# Design review: a minibinder against GraR

The target was the response regulatory domain of GraR from Staphylococcus aureus.

Target sequence: QILLVEDDNTLFQELKKELEQWDFNVAGIEDFGKVMDTFESFNPEIVILDVQLPKYDGFYWCRKMREVSNVPILFLSSRDNPMDQVMSMELGADDYMQKPFYTNVLIAKLQAIY

Starting binder sequence: SPSQELIDLVATFEETKRVYEKYMRMLRRELAKGEFVEETKELMRMTEEWFREFEARWMAQIARVAEEDARQ

Predicted starting complex, target first:
Amino acid sequence: QILLVEDDNTLFQELKKELEQWDFNVAGIEDFGKVMDTFESFNPEIVILDVQLPKYDGFYWCRKMREVSNVPILFLSSRDNPMDQVMSMELGADDYMQKPFYTNVLIAKLQAIY
Amino acid sequence: SPSQELIDLVATFEETKRVYEKYMRMLRRELAKGEFVEETKELMRMTEEWFREFEARWMAQIARVAEEDARQ
Repeated sequence: QILLVEDDNTLFQELKKELEQWDFNVAGIEDFGKVMDTFESFNPEIVILDVQLPKYDGFYWCRKMREVSNVPILFLSSRDNPMDQVMSMELGADDYMQKPFYTNVLIAKLQAIY
Repeated sequence: SPSQELIDLVATFEETKRVYEKYMRMLRRELAKGEFVEETKELMRMTEEWFREFEARWMAQIARVAEEDARQ
């Protein structure tokens, strides 16, 4: 079970479709001010978390998730700035991918976490 | 007493600032070695820009939530 926190609906639908083809069950976020509500109710095995989100960034939500869980977190970022990777490492994220990325690499990383 | 949201926003800001300062110290040490000087300067510029943008956005969120807390 994967929670995909991505506000770009086109990318979300594309990734959801690809992940479901590999037998992952994928949930998304309806209200980006209430990401933790979905996180706690869905109880995911892996979180894919975009750094750039509308209200609070992915680092904020990662910190909130780490207060209650050690679930694997994979960050996605569209910025070409080293601080996004530095922050992901300092927060103890399991992995980090810069957009654009190849779906097969994403799948391989998810399977390695499993 | 402040809301949990305000507490969380302030904690996030302080943690991010600490990470930024740690990384900037590392870059200054690299710069002092005299290798890759121009690359290191560019990384420092990008890092400072990143933090200015983060600081501006996060301080606005803190101010908004602090005002909401005061109103109940």

All structures and binding outcomes described here were predicted computationally, not measured.

## 1. Glu5 to Pro

Mutating binder Glu5 to Pro was predicted to be beneficial, and this mutant became the working design. Near the start of helix 1, the glutamate had hydrogen-bonded to and rested against target Tyr56, whereas proline only grazed target Tyr56 and Tyr60. Elsewhere, binder Asp8 gained a salt bridge to target Arg63 and binder Arg64 engaged target Lys55, while binder Trp58 lost its packing. The benefit may therefore have been indirect.

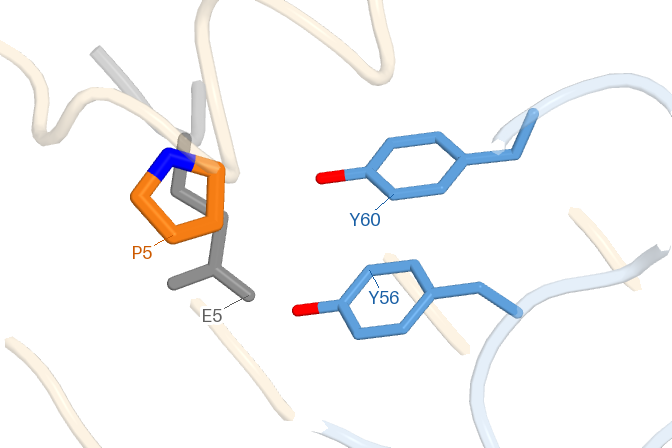
Binder Glu5 to Pro, with the old side chain gray, the new one orange, and target Tyr56 and Tyr60 blue. Dashes in these pictures mark polar contacts in a single prediction; only those that persist from model to model count as bonds in the text.

## 2. Thr16 to Asn

Predicted binding was far weaker with Thr16 to Asn. The threonine, in helix 1, had lain against target Met87, and the mutant could not be placed reliably on the target. A longer, more polar amide probably suited the methionine's nonpolar surface poorly.

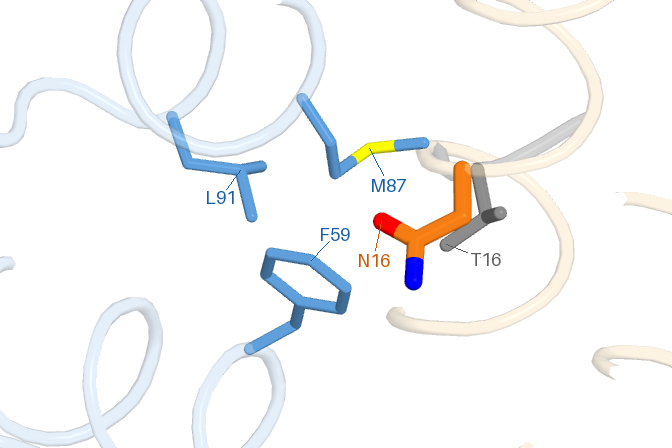
Binder Thr16 to Asn, with target Phe59, Met87 and Leu91.

## 3. Thr16 to Asn, Tyr23 to Phe, Met46 to Gln, Gln61 to Val

Combining Thr16 to Asn, Tyr23 to Phe, Met46 to Gln and Gln61 to Val was predicted to be strongly deleterious. Binder Tyr23 had covered target Met83 and Val86, while binder Met46 and Gln61 had hydrogen-bonded to target Asn81 and Lys55, respectively. No dependable complex emerged. Since Asn16 alone had the same effect, the other mutations could not be judged.

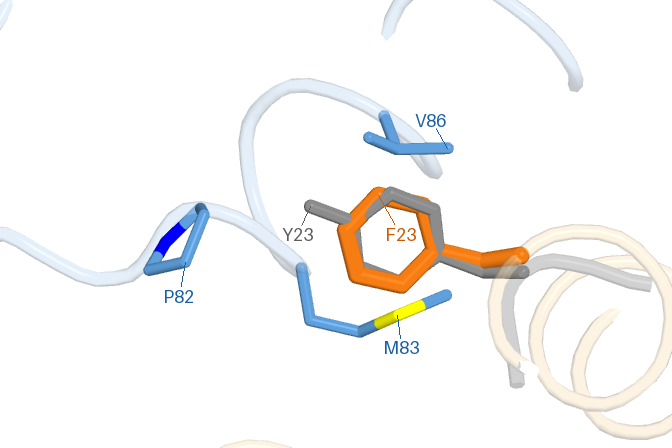
Binder Tyr23 to Phe, with target Pro82, Met83 and Val86.

## 4. Thr16 to Ala, Phe54 to Tyr

Thr16 to Ala with Phe54 to Tyr gave much stronger predicted binding, and both were carried forward. Alanine kept the contact with target Met87 without holding a hydroxyl against it. On helix 2, Phe54 had only brushed target Asp57, whereas tyrosine settled against target Phe59, as did binder Thr12. A better fit to this hydrophobic patch plausibly explained the gain, although neither mutation was tested alone.

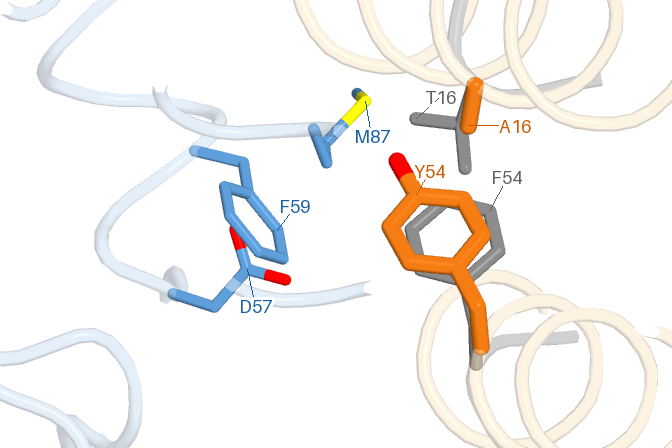
Binder Thr16 to Ala and Phe54 to Tyr, with target Asp57, Phe59 and Met87.

## 5. Ala11 to Leu, Met46 to Trp, Glu53 to Asp, Tyr54 to Lys

The mutant carrying Ala11 to Leu, Met46 to Trp, Glu53 to Asp and Tyr54 to Lys was predicted to bind far more weakly. Tryptophan still touched target Pro82 but lost the methionine's packing and backbone hydrogen bond with target Asn81. Lysine reached target Phe59 and paired with target Asp84, yet may have been a poor substitute for an aromatic ring. Binder position 11 still met target Arg63, and position 53 remained out of contact.

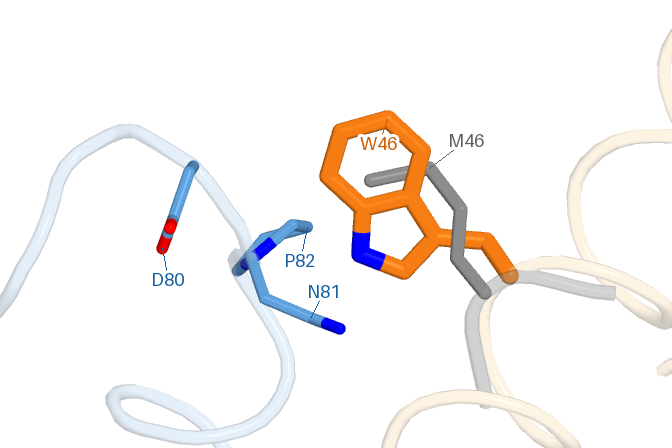
Binder Met46 to Trp, with target Asp80, Asn81 and Pro82.

## 6. Thr12 to Val, Lys22 to Arg, Tyr54 to Trp, Arg64 to Trp

Predicted binding fell sharply with Thr12 to Val, Lys22 to Arg, Tyr54 to Trp and Arg64 to Trp. Binder positions 12 and 54 both left target Phe59: valine lay against target Tyr60 and Arg63, and tryptophan hydrogen-bonded to target Asp57. Binder Arg22 preserved the salt bridge to target Glu90, while position 64 lost its contacts. Uncovering Phe59 was one plausible cause.

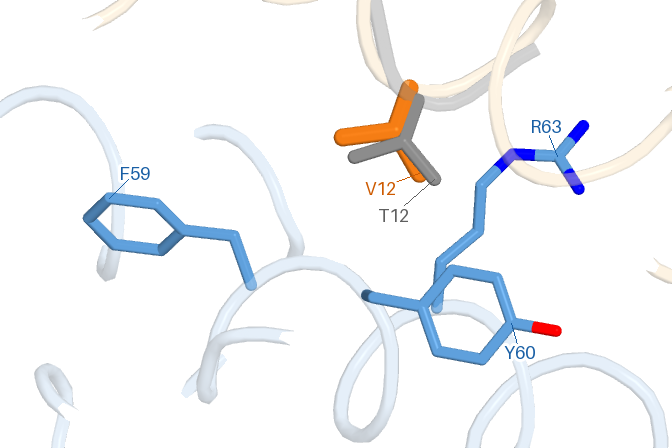
Binder Thr12 to Val, with target Phe59, Tyr60 and Arg63.

## 7. Leu9 to Gly

On its own, Leu9 to Gly was predicted to be highly deleterious. The leucine had nestled against target Tyr56 and Tyr60, while glycine scarcely reached Tyr60. Losing this hydrophobic packing probably mattered, and glycine's flexibility may also have loosened helix 1.

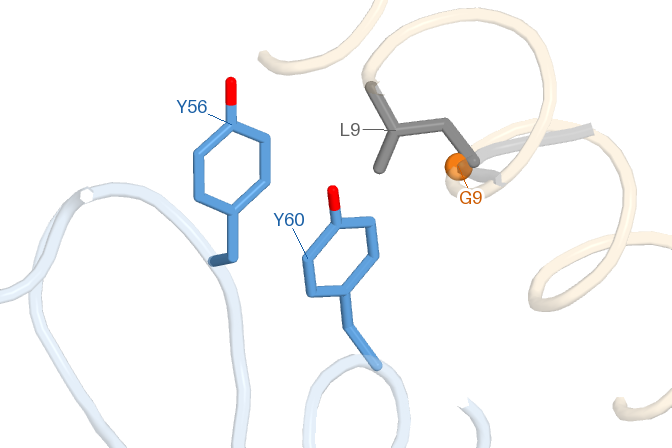
Binder Leu9 to Gly, with target Tyr56 and Tyr60.

## 8. Asp8 to Met, Thr12 to Glu

Asp8 to Met and Thr12 to Glu together greatly weakened predicted binding. The aspartate had formed salt bridges with target Arg63 and Lys64, which methionine cannot make, and glutamate put a charge where threonine had touched target Phe59. Either could have been costly, but the mutant's placement was too uncertain to tell.

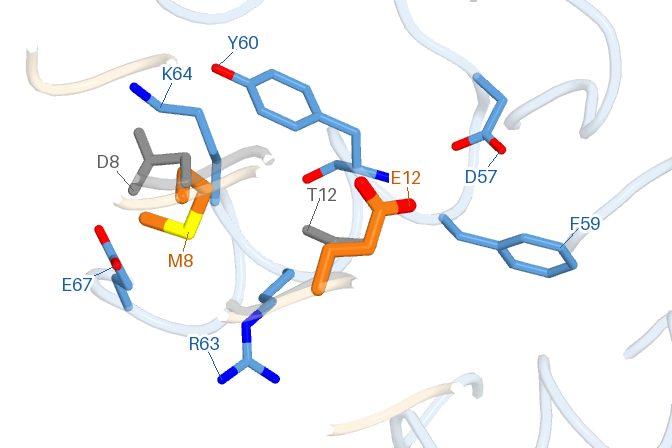
Binder Asp8 to Met and Thr12 to Glu, with target residues including Phe59, Arg63 and Lys64.

## 9. Pro5 to Leu, Glu15 to Arg, Arg18 to Val, Lys22 to Glu

A large loss in predicted binding followed Pro5 to Leu, Glu15 to Arg, Arg18 to Val and Lys22 to Glu. Binder Arg18 and Lys22 had both paired with target Glu90. Valine made no lasting contact and Glu22 set acid beside acid, suggesting an electrostatic penalty. Binder position 15 also loosened its hold on target Leu91, while position 5 stayed against target Tyr56.

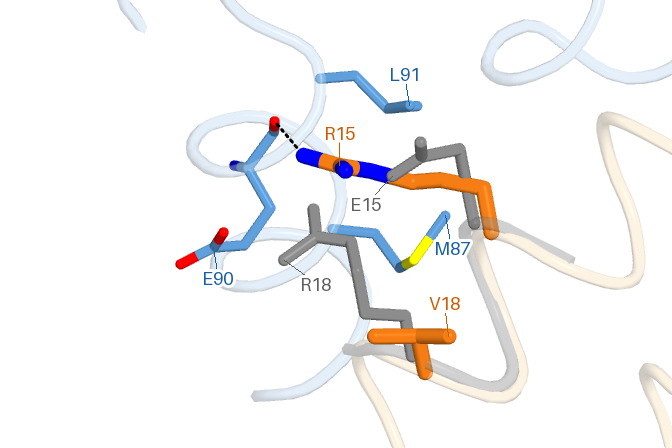
Binder Glu15 to Arg and Arg18 to Val, with target Met87, Glu90 and Leu91.

## 10. Trp58 to Gln

Trp58 to Gln was predicted to be neutral, leaving the working design unchanged. The tryptophan had no persistent target contact in that design, so its ring was apparently dispensable. Glutamine added a hydrogen bond to target Asp57, perhaps offset by losses elsewhere, including the salt bridge from binder Asp8 to target Arg63.

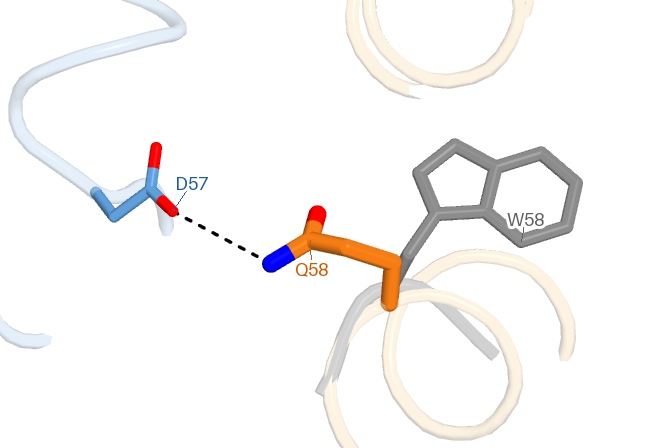
Binder Trp58 to Gln, with target Asp57.

## 11. Phe36 to Tyr, Thr47 to Ala, Gln61 to Leu, Arg64 to Glu

Phe36 to Tyr, Thr47 to Ala, Gln61 to Leu and Arg64 to Glu left predicted binding about level, and the mutant was not adopted. Leucine took over the packing against target Lys55 and Tyr56 that the arginine had supplied, and binder Glu68 paired with that lysine, an apparently even exchange. Alanine kept the contact with target Met83, and binder loop position 36 stayed off the interface.

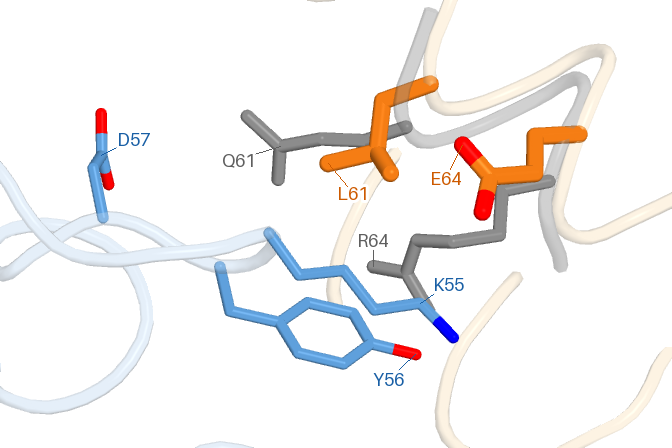
Binder Gln61 to Leu and Arg64 to Glu, with target Lys55, Tyr56 and Asp57.

## 12. Leu9 to Asp, Tyr23 to Leu, Tyr54 to Glu, Arg57 to Lys

With Leu9 to Asp, Tyr23 to Leu, Tyr54 to Glu and Arg57 to Lys, predicted binding was much weaker. No trustworthy arrangement of the complex was found. Acids replaced side chains that had covered target Tyr56, Tyr60 and Phe59, probably a poor match for those rings. The effects at binder position 23, previously against target Met83 and Val86, and position 57, near target Arg79, could not be separated.

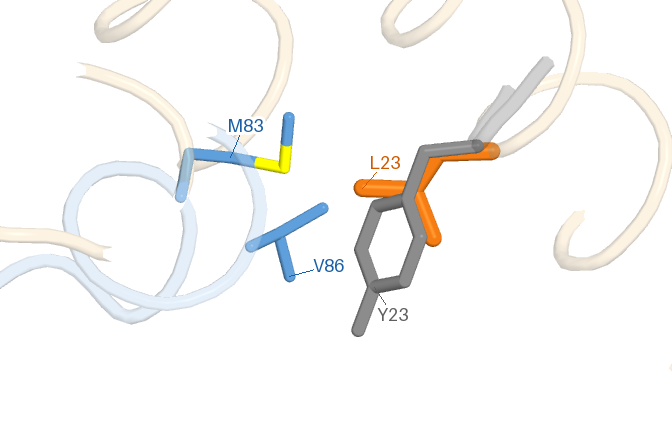
Binder Tyr23 to Leu, overlaid on the earlier design's pose, with target Met83 and Val86.

## 13. Arg64 to Glu

Tested alone, Arg64 to Glu was predicted to be neutral, and the working design stood. Glutamate gave up the arginine's packing against target Lys55 and Tyr56 and its hydrogen bond to the Lys55 backbone. Binder Gln61 bonded to that backbone instead, possibly compensating.

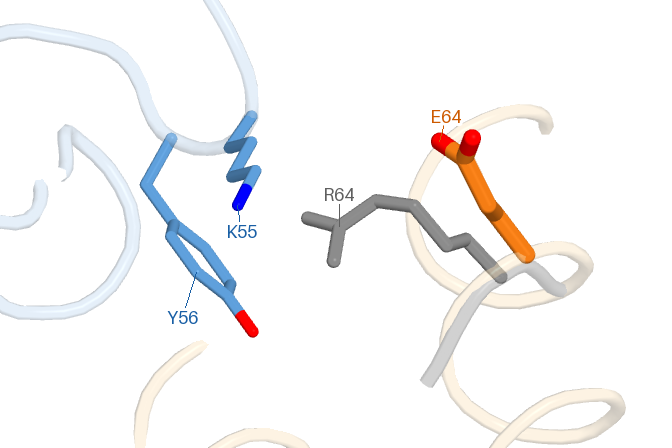
Binder Arg64 to Glu, with target Lys55 and Tyr56.

## 14. Arg64 to Ile

Arg64 to Ile made little difference to predicted binding and was not retained. Isoleucine did not engage the target, but binder Gln61 came to rest against target Lys55 and Tyr56. Position 64 thus seemed tolerant of basic, acidic and nonpolar side chains.

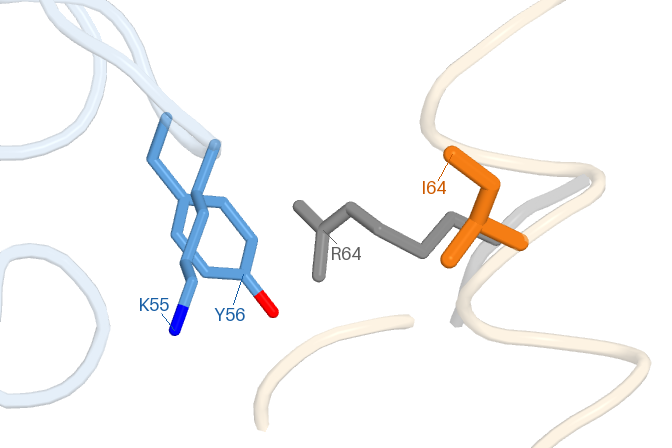
Binder Arg64 to Ile, with target Lys55 and Tyr56.

## 15. Ala11 to Met, Glu15 to Lys, Leu43 to Ala, Tyr54 to Phe

The combination of Ala11 to Met, Glu15 to Lys, Leu43 to Ala and Tyr54 to Phe was predicted to be severely deleterious. Methionine still met target Arg63, phenylalanine still met target Phe59, and lysine exchanged target Leu91 for Met87 and a salt bridge with Glu90. Binder position 43 lost a faint touch on target Pro82, and binder Tyr23 slipped off target Val86. These contacts did not clearly explain so large a drop.

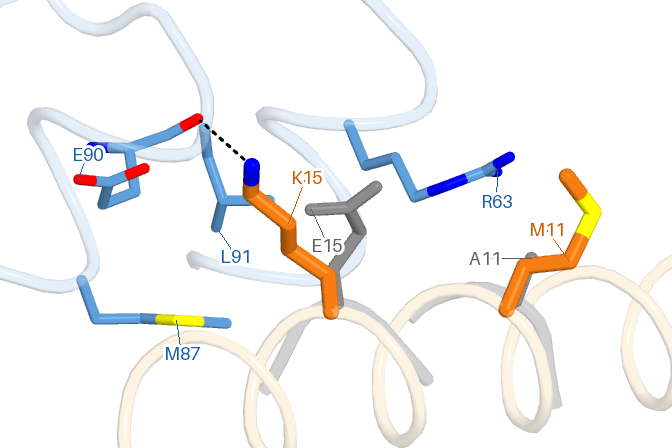
Binder Glu15 to Lys and Ala11 to Met, with target Arg63, Met87, Glu90 and Leu91.

## 16. Val19 to Ile, Trp58 to Gln, Gln61 to Leu, Arg64 to Glu

Val19 to Ile, Trp58 to Gln, Gln61 to Leu and Arg64 to Glu strengthened predicted binding, and all entered the working design. The larger isoleucine kept valine's contacts with target Met87 and Glu90 and extended to Leu91. Binder Leu61 lay against target Lys55 and Tyr56, and binder Glu68 paired with that lysine, although contacts with target Arg63 and Phe59 were lost elsewhere. The helix 2 mutations had all appeared in neutral mutants, making Ile19 the likeliest contributor, but it was never isolated.

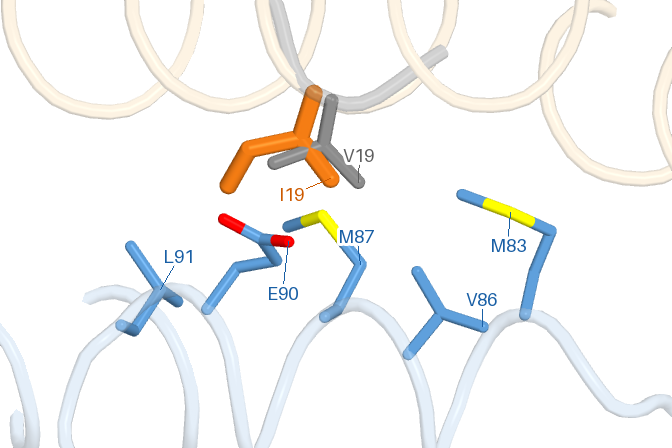
Binder Val19 to Ile, with target Met83, Val86, Met87, Glu90 and Leu91.

## The resulting design and what the target favored

Mutant 16 was the best overall, with far stronger predicted binding than the start. It carried Glu5 to Pro, Thr16 to Ala, Val19 to Ile, Phe54 to Tyr, Trp58 to Gln, Gln61 to Leu and Arg64 to Glu.

Final binder sequence: SPSQPLIDLVATFEEAKRIYEKYMRMLRRELAKGEFVEETKELMRMTEEWFREYEARQMALIAEVAEEDARQ

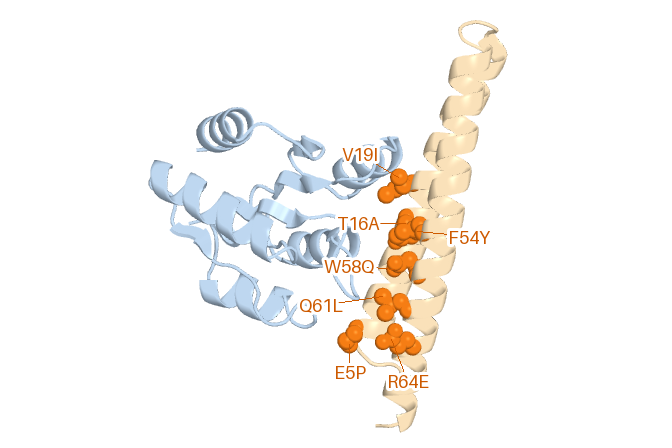
The final complex, with the target pale blue, the binder pale orange and side chains that differ from the start as orange spheres.

The predictions favored close nonpolar coverage of target Met83, Val86, Met87 and Leu91, supplied by the binder's small Ala16, branched Ile19 and aromatic Tyr23. Binder Trp50, never mutated, spanned target Phe59, Met83 and Met87 and hydrogen-bonded to Asp84, while binder Met46 held target Asn81. Binder position 9 called for a hydrophobic side chain such as leucine against target Tyr56 and Tyr60, and proline was preferred to glutamate at position 5. Every mutant that replaced binder Tyr54 fared much worse, though always alongside other mutations.

Around this core, the predictions favored complementary charges, with binder Asp8 facing target Lys64 and binder Lys22 facing target Glu90. Binder positions 58 and 64 tolerated change. The clearest choices to avoid in the binder were asparagine at 16 and glycine at 9. Combined mutants also argued, less directly, against acids facing the target's aromatic rings or its Glu90.